# Fitting a minibinder to an acidic face of glycine cleavage system H protein

How do you bind a surface where carboxylates crowd around a few exposed nonpolar side chains? Covering the nonpolar groups is usually favorable, but covering a carboxylate strips away its water, a cost that a salt bridge or hydrogen bond has to repay. That is the problem at this site on bacterial glycine cleavage system H protein, approached here with an 85-residue minibinder.

Target sequence: MSKTYFSKTHEYVTVDGDSAVIGISDFAQKALGNVVYVDMPEEGDEITAGEDFGAVESVKAASDLIAPVSGEVVETNEALVDNPRLVNDDCMANWIIKITLSDPSELDSLMDEDAYKAFCESEAAH

Starting binder: GKWHRSKPSIFDILYEFKGKIYNINMAVWTKIKHDGRVQLVIKLKTGDDGIAKVYKFNSKKELEEFLKKNSIAELFEKTAKELLQ

Co-folded model of the target and the binder:
């Protein structure tokens, strides 16, 4: 059984047991436009909550990817190397990295789907 | 280990393809890990279109050998044709 959490910087983490996949939200991919390059870490790299772990570059903008949680990278989504537009097509299906969680308590600082929807609506009204 | 990314080299190139002239922005950079692994990244964009190619190497020496056989100009043209087709 999996659950999805979101950060204020628009990364999501979908957790299943000790594993999680991380990508960018629909809000983020729409704001970026056509994605042309995803700068990913490698398998075995550690990521730390609140620090950048990569980047997404579109035709009009670039944005750092900020780790929503800490962990060890166990897989990168190699489909994004040749076809980064998959992020625009379906960002939730096309995660960027898979990790083993090192500190599950960090999830307590993240938003669930309902809270994230409200957060995005609040930001749009501003 | 983290990848350490070089500052990109930026080129603005006027490129003719099928009777039209495009202004293509090319950004080229490398990423290096502490263990010596290297990646070369070439990103092209024109208007609302873009493409990137990543070349992976076990060492800087392998990258240097690759570039002796594949000039940046040749890599640009190959990538530009893919972008514009």
């Amino acid at each position: 059984m999996s659950k999805t959490y979101f950060s204020k910087t628009h990364e999501y983490v979908t957790v299943d047991g000790d594993s999680a996949v991380i990508g960018i939200s629909d809000f983020a991919q729409k704001a970026l436009g056509n994605v042309v390059y995803v700068d990913m870490p490698e398998e075995g790299d550690e990521i730390t909550a609140g620090e950048d772990f990569g980047a997404v570059e579109s035709v009009k903008a670039a944005s750092d990817l900020i780790a929503p949680v800490s962990g060890e990278v166990v897989e990168t989504n190699e489909a994004l190397v040749d076809n980064p537009r998959l992020v625009n097509d379906d960002c939730m299906a096309n995660w960027i990295i898979k990790i083993t969680l090192s500190d599950p308590s960090e999830l307590d600082s993240l938003m669930d789907e309902d809270a994230y929807k409200a957060f995005c609506e609040s930001e749009a009204a501003h | 280990g983290k990848w350490h990314r070089s500052k990109p080299s930026i080129f603005d190139i006027l490129y003719e393809f099928k009777g039209k002239i495009y202004n293509i922005n090319m950004a080229v950079w490398t990423k290096i890990k502490h263990d010596g692994r290297v990646q070369l990244v070439i990103k092209l964009k024109t208007g609302d279109d873009g493409i990137a190619k990543v070349y992976k190497f076990n060492s800087k020496k392998e990258l240097e050998e690759f570039l002796k056989k594949n000039s940046i100009a040749e890599l640009f043209e190959k990538t530009a044709k893919e972008l514009l087709q």

Every structure and outcome below is a computed prediction, not a measurement.

In the starting model, binder Trp29, Val41, Ala52 and Val54, spread over strands 2 to 4, gather around target Tyr37. Binder Arg5, Lys31, Lys33, Arg37 and Lys43 form salt bridges among target Asp39, Glu42, Asp45 and Glu57. Each candidate makes its replacements in the best design so far, beginning with this binder.

## 1. p.Trp3Arg/p.Lys31Ile

Predicted binding is essentially unchanged by p.Trp3Arg/p.Lys31Ile. Binder loop residue 3 leaves target Glu42 and, as arginine, pairs with target Asp39 and Asp52 while resting against Gly54. On binder strand 2, Ile31 gives up the lysine's salt bridge to target Asp39, and Lys33 loses its bridge to target Asp45. Gains and losses may cancel, and the starting design stays.

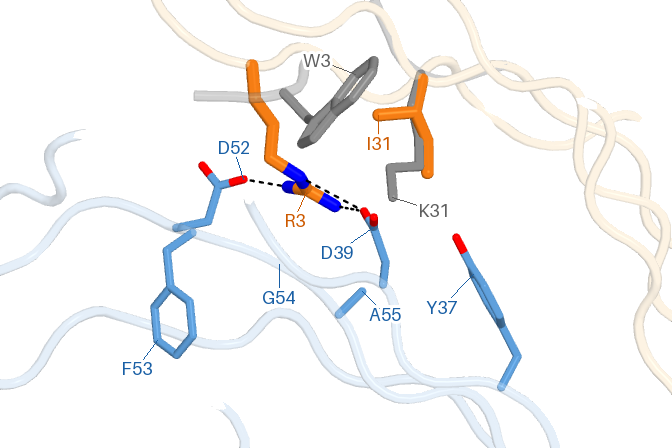
Replacements p.Trp3Arg/p.Lys31Ile, with the old binder laid onto the new pose, old side chains gray, new ones orange, and target residues including Tyr37, Asp39 and Asp52 blue. Here and below, any dashes link polar atoms that lie close in one sampled model; the text goes by what most predictions agree on, which may be fewer bonds.

## 2. p.Gly50Phe

The replacement p.Gly50Phe is predicted to be severely damaging. Gly50, on binder strand 4, only grazes target Val36 and Val59, and with phenylalanine there the binder cannot be placed reliably. The ring may lack room, or the backbone may need glycine's flexibility. Glycine stays.

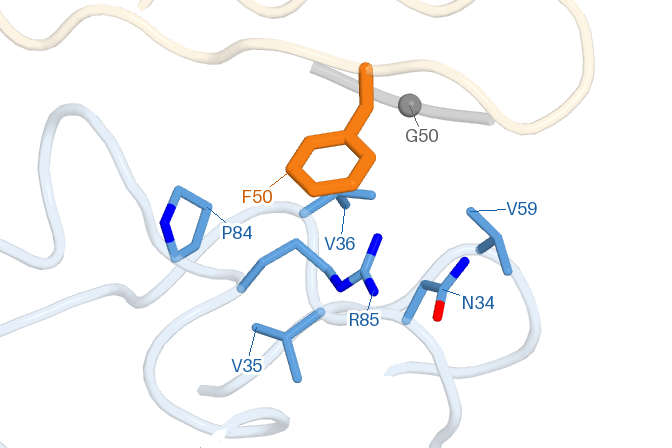
The p.Gly50Phe site with target Val36, Val59 and Arg85.

## 3. p.Lys43Arg

Computed binding goes up sharply with p.Lys43Arg. This residue on binder strand 3 keeps its contact with target Val36 and its salt bridge to Glu57, and now also lies against that glutamate. Arginine's broad, flat guanidinium group plausibly fits the carboxylate better than lysine's amine.

The neighbors may contribute too. Binder Lys45 gains a bridge to target Glu57 and a hydrogen bond to the Ser58 backbone, and binder Asp49 pairs with target Arg85. Binder Arg5 lets go of target Glu57, and binder Lys31 and Lys33 lose some packing. Arg43 is carried forward.

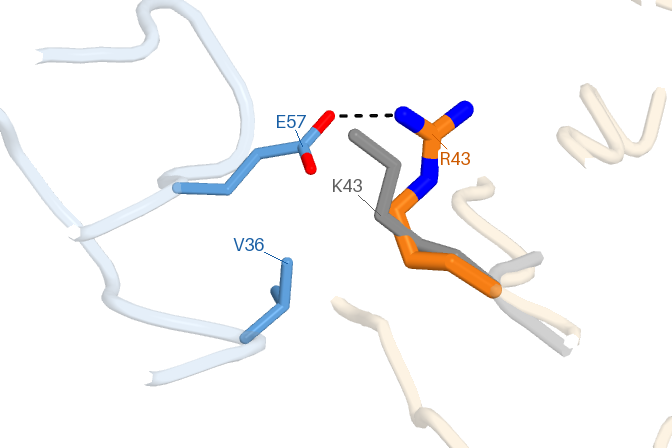
The p.Lys43Arg site with target Val36 and Glu57.

## 4. p.Lys2Leu

The calculation favors p.Lys2Leu. In the binder's N-terminal loop, Lys2 holds target Asp52 through a salt bridge and a hydrogen bond to its backbone. Leucine instead leans on target Asp45, while binder Lys33 regains its packing against target Glu42. An exposed ion pair can be worth little in water, so the closer fit may outweigh it. Leu2 is kept.

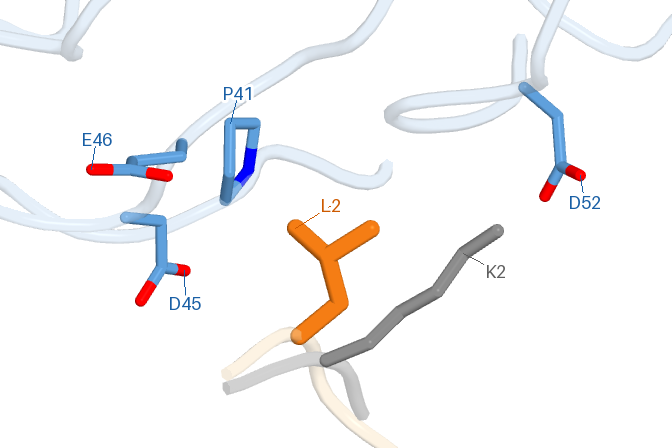
The p.Lys2Leu site with target Pro41, Asp45, Glu46 and Asp52.

## 5. p.Lys33Glu

Predicted binding is greatly reduced by p.Lys33Glu. Lys33, on binder strand 2, bridges target Glu42 and Asp45, whereas glutamate sets a negative charge beside Glu42. The binder moves, its Leu2, Trp3 and Arg37 lose contacts, and new hydrogen bonds from its Lys31 and His34 apparently cannot compensate. Repulsion probably adds to the cost of the lost bridges. Lysine stays.

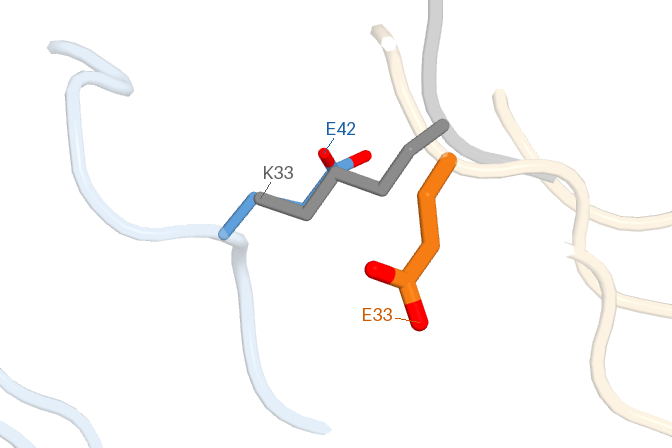
The p.Lys33Glu site with target Glu42, the old binder superimposed on the new pose.

## 6. p.Lys45Leu

The replacement p.Lys45Leu is expected to hurt. Leucine on binder strand 3 preserves the contacts with target Val36 and Val59 but cannot donate the hydrogen bond to the target's Ser58 backbone. Lysine is retained, and it seems to do two jobs, packing with its hydrocarbon stem and bonding with its tip.

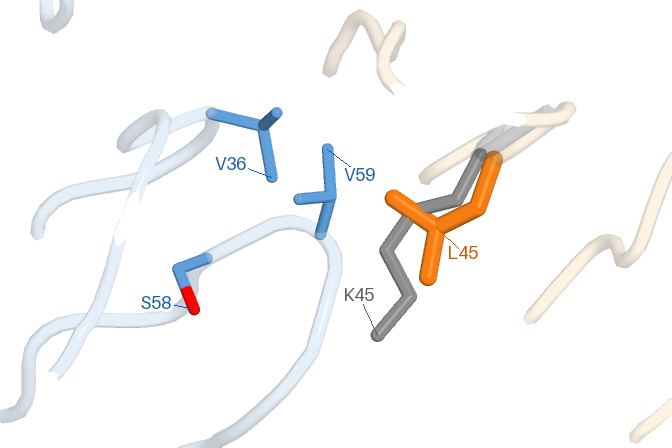
The p.Lys45Leu site with target Val36, Ser58 and Val59.

## 7. p.Lys33His

With p.Lys33His, computed binding goes down steeply. A hydrogen bond to target Asp45 takes the place of salt bridges to Glu42 and Asp45. Histidine is shorter than lysine and mostly neutral, so it probably serves this acidic pair poorly. New polar contacts from binder Trp3, Gln39 and Lys56 do not rescue the candidate, which is dropped.

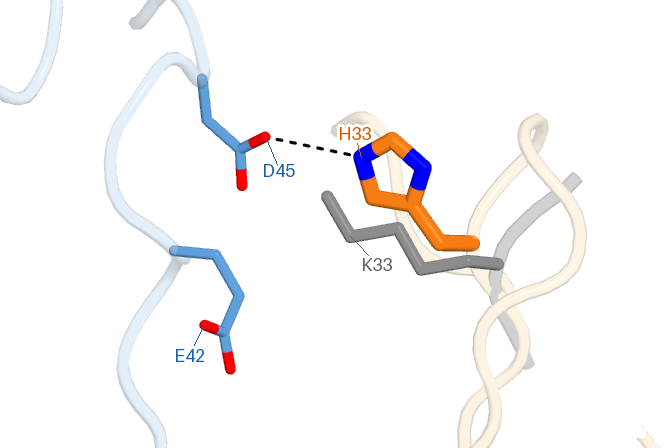
The p.Lys33His site with target Glu42 and Asp45.

## 8. p.Leu2Glu

The calculation disfavors p.Leu2Glu. Like leucine, glutamate touches target Asp45, but it brings a second carboxylate close to that acid. It gains a hydrogen bond to the target's Glu46 backbone, and binder Gly1 and Trp3 add hydrogen bonds too. Repulsion, along with binder Lys33 losing its hold on target Glu42, likely outweighs these. Leu2 remains.

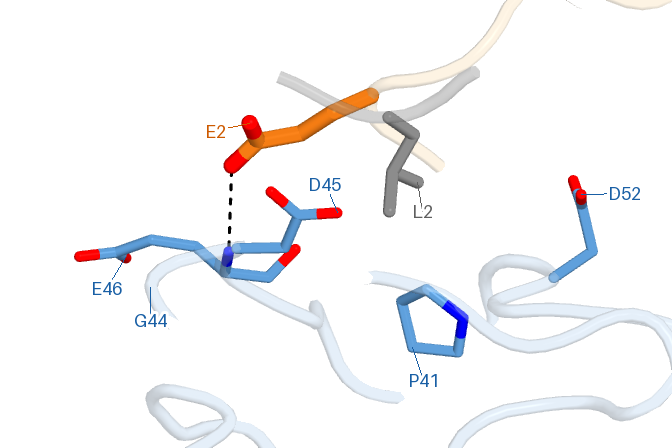
The p.Leu2Glu site with target Asp45, Glu46 and Asp52.

## 9. p.Leu2Tyr/p.Arg5Ile

Together, p.Leu2Tyr/p.Arg5Ile are expected to hurt badly. Tyrosine maintains leucine's contact with target Asp45. Further along the binder loop, isoleucine only brushes target Asp39, where arginine forms a salt bridge. Binder Lys45 also shifts its packing from target Val36 to Glu57. The missing bridge is the natural suspect, but neither replacement is tested alone. Both are discarded.

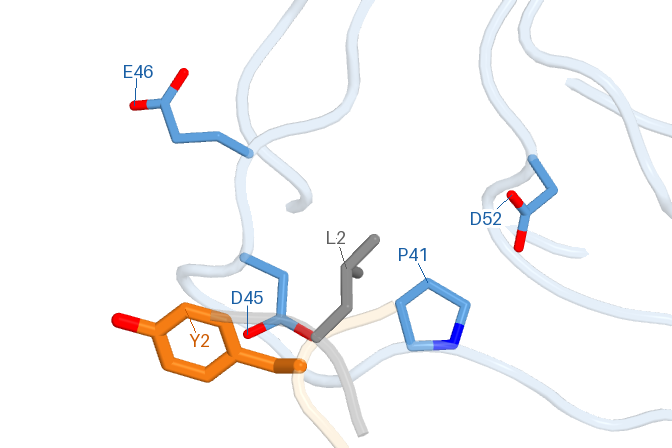
The p.Leu2Tyr site with target Pro41, Asp45, Glu46 and Asp52.

## 10. p.Ala52Trp

Predicted binding is much reduced with p.Ala52Trp. The methyl group of Ala52, on binder strand 4, sits against target Tyr37, and the tryptophan variant yields no trustworthy model of the complex. An indole probably overfills a spot where the two proteins already meet closely. Alanine stays.

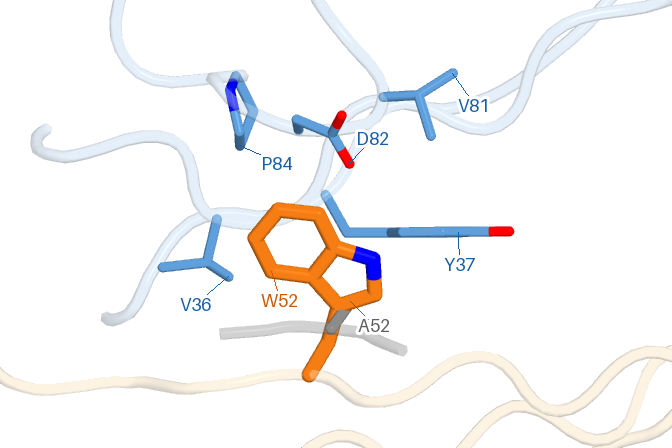
The p.Ala52Trp site with target Val36, Tyr37 and Val81.

## 11. p.Leu2Arg

Computed binding goes down with p.Leu2Arg. The binder loses leucine's contact with target Asp45, and arginine finds no lasting partner despite the nearby acids. A positive charge apparently needs suitable geometry to pay off, even on this surface. Leucine is retained.

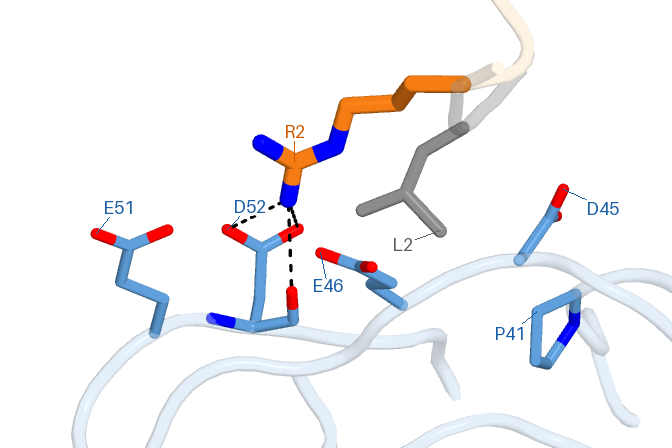
The p.Leu2Arg site with target Asp45, Glu46, Glu51 and Asp52.

## 12. p.Gly50Leu

The calculation strongly disfavors p.Gly50Leu. Binder Gly50 makes only glancing contact with target Val36, and leucine, like phenylalanine, leaves the binding arrangement uncertain. Since aliphatic and aromatic side chains fare alike, bulk or the loss of glycine's backbone freedom is the likely problem. The replacement is dropped.

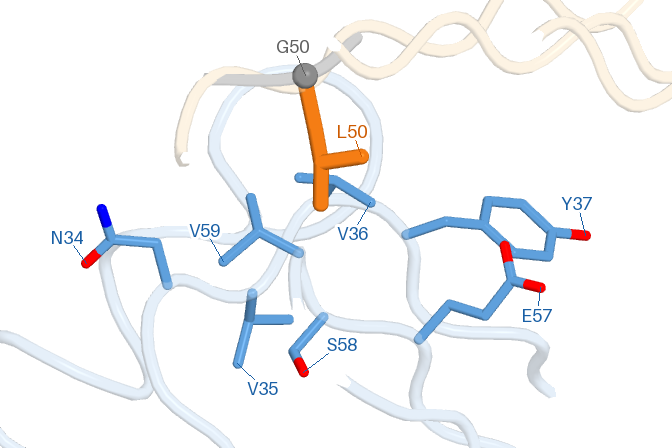
The p.Gly50Leu variant laid onto the earlier design's pose, with target Val36, Ser58 and Val59.

## 13. p.Lys33Gln

The replacement p.Lys33Gln is predicted to be highly damaging. Glutamine still lies against target Glu42 but forms neither of lysine's salt bridges. Binder Lys56 picks up target Glu78, while binder Lys45 loses target Val36. Because glutamine adds no repulsive charge, losing the bridges seems costly in itself in this pose. Lys33 stays.

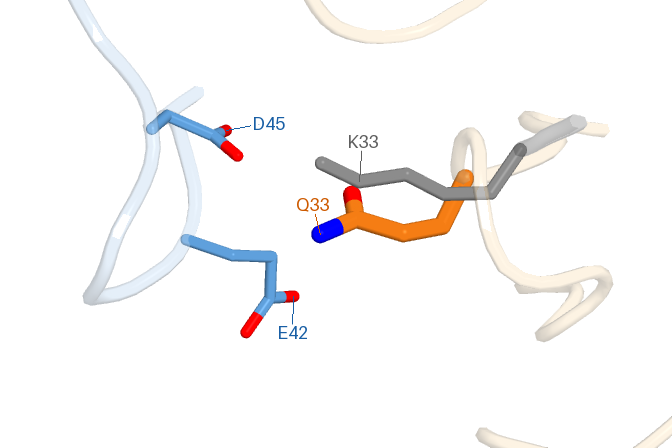
The p.Lys33Gln site with target Glu42 and Asp45.

## 14. p.Trp3Asn/p.Lys33His

With p.Trp3Asn/p.Lys33His, predicted binding is sharply reduced. The small asparagine loses tryptophan's contact with target Glu42 and settles on nothing else. Histidine touches and hydrogen-bonds to that glutamate, but lysine's bridges are gone, and gains at binder Lys31, Val54 and Lys56 fall short. Histidine alone already does very poorly, so asparagine's share is unclear. Neither is kept.

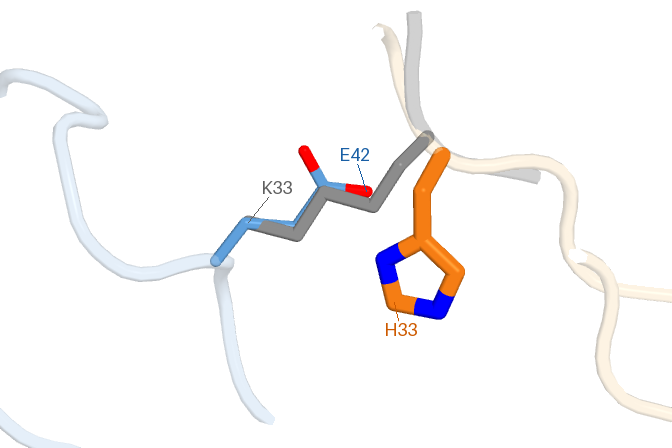
The p.Lys33His site with target Glu42, the old binder overlaid on the new pose.

## 15. p.Leu2Lys/p.Ser6Pro

Predicted binding is improved by p.Leu2Lys/p.Ser6Pro. Binder residue 2 trades its contact with target Asp45 for a salt bridge to Glu51, and proline rests on target Asp39, where serine has no consistent partner. The binder repositions: its Gly1 forms a backbone hydrogen bond with target Glu46, its Trp3 moves from target Glu42 to Asp39, and its Lys33 loses both salt bridges.

Proline may stiffen the loop in a useful shape. Lysine ranks below leucine in candidate 4, which hints at that explanation, but proline is never tested alone. Both replacements are carried forward.

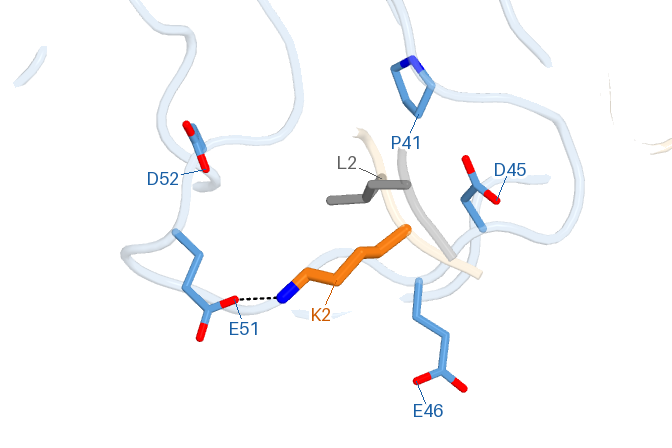
The p.Leu2Lys site with target Asp45, Glu46, Glu51 and Asp52.

## 16. p.Lys33Phe

The replacement p.Lys33Phe is expected to help. In the best design so far, binder Lys33 touches target Glu42 without forming a salt bridge, and phenylalanine keeps that contact. The contacts alone do not explain the gain. Perhaps a ring covers the glutamate's methylene groups without the cost of desolvating an unpaired amine. The earlier replacements here remove salt bridges, whereas this one has none to lose. It is kept.

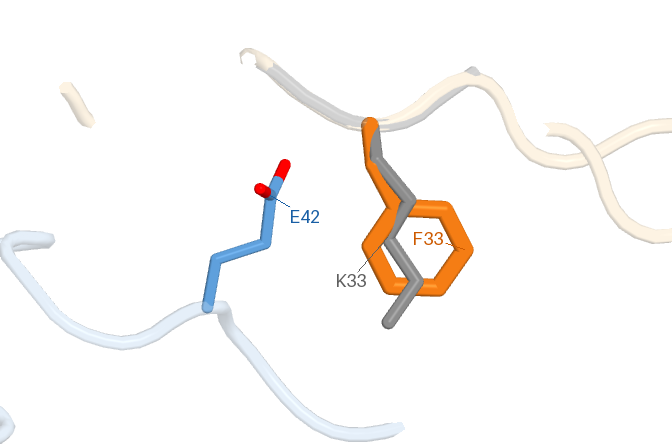
The p.Lys33Phe site with target Glu42.

## What this target wants

Candidate 16 is the best design overall, with predicted binding greatly improved over the start. It carries p.Ser6Pro/p.Lys33Phe/p.Lys43Arg, position 2 having returned to lysine.

Final binder: GKWHRPKPSIFDILYEFKGKIYNINMAVWTKIFHDGRVQLVIRLKTGDDGIAKVYKFNSKKELEEFLKKNSIAELFEKTAKELLQ

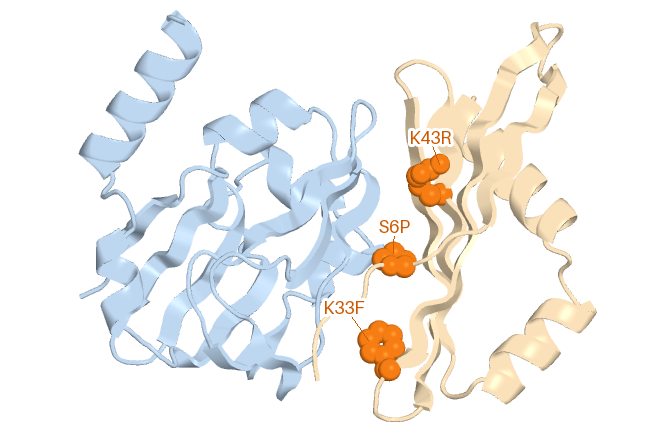
The whole final complex, with the target pale blue, the binder pale orange and side chains that differ from the start as orange spheres.

The predictions favor a snug nonpolar patch around target Tyr37, supplied by binder Trp29, Val41, Ala52 and Val54 in the confidently modelled final interface. Glycine at binder position 50 and alanine at 52 are strongly preferred over the bulky residues tried.

Around that patch, they favor long basic side chains with definite partners. Arginine at binder position 43, paired with target Glu57, gives the largest predicted gain, and binder Lys45 reaches both that acid and the target's Ser58 backbone. Binder Lys31 pairs with target Asp39, binder Arg5 with target Asp52 and Asp64, and binder Lys56 with target Asp82, although no candidate isolates their value.

The preferred N-terminal loop lays binder Pro6 against target Asp39 and spreads binder Trp3 across target Asp39, Pro41 and Asp52 through Ala55. Binder position 33 depends on the pose. Lysine is favored while it bridges target Glu42 and Asp45, and phenylalanine once those bridges are gone, with binder His34 hydrogen-bonding to both acidic residues in the final model.

The calculations argue against crowding binder strand 4, placing carboxylates beside the target's own, removing an engaged polar group without a substitute, and adding positive charge that finds no partner.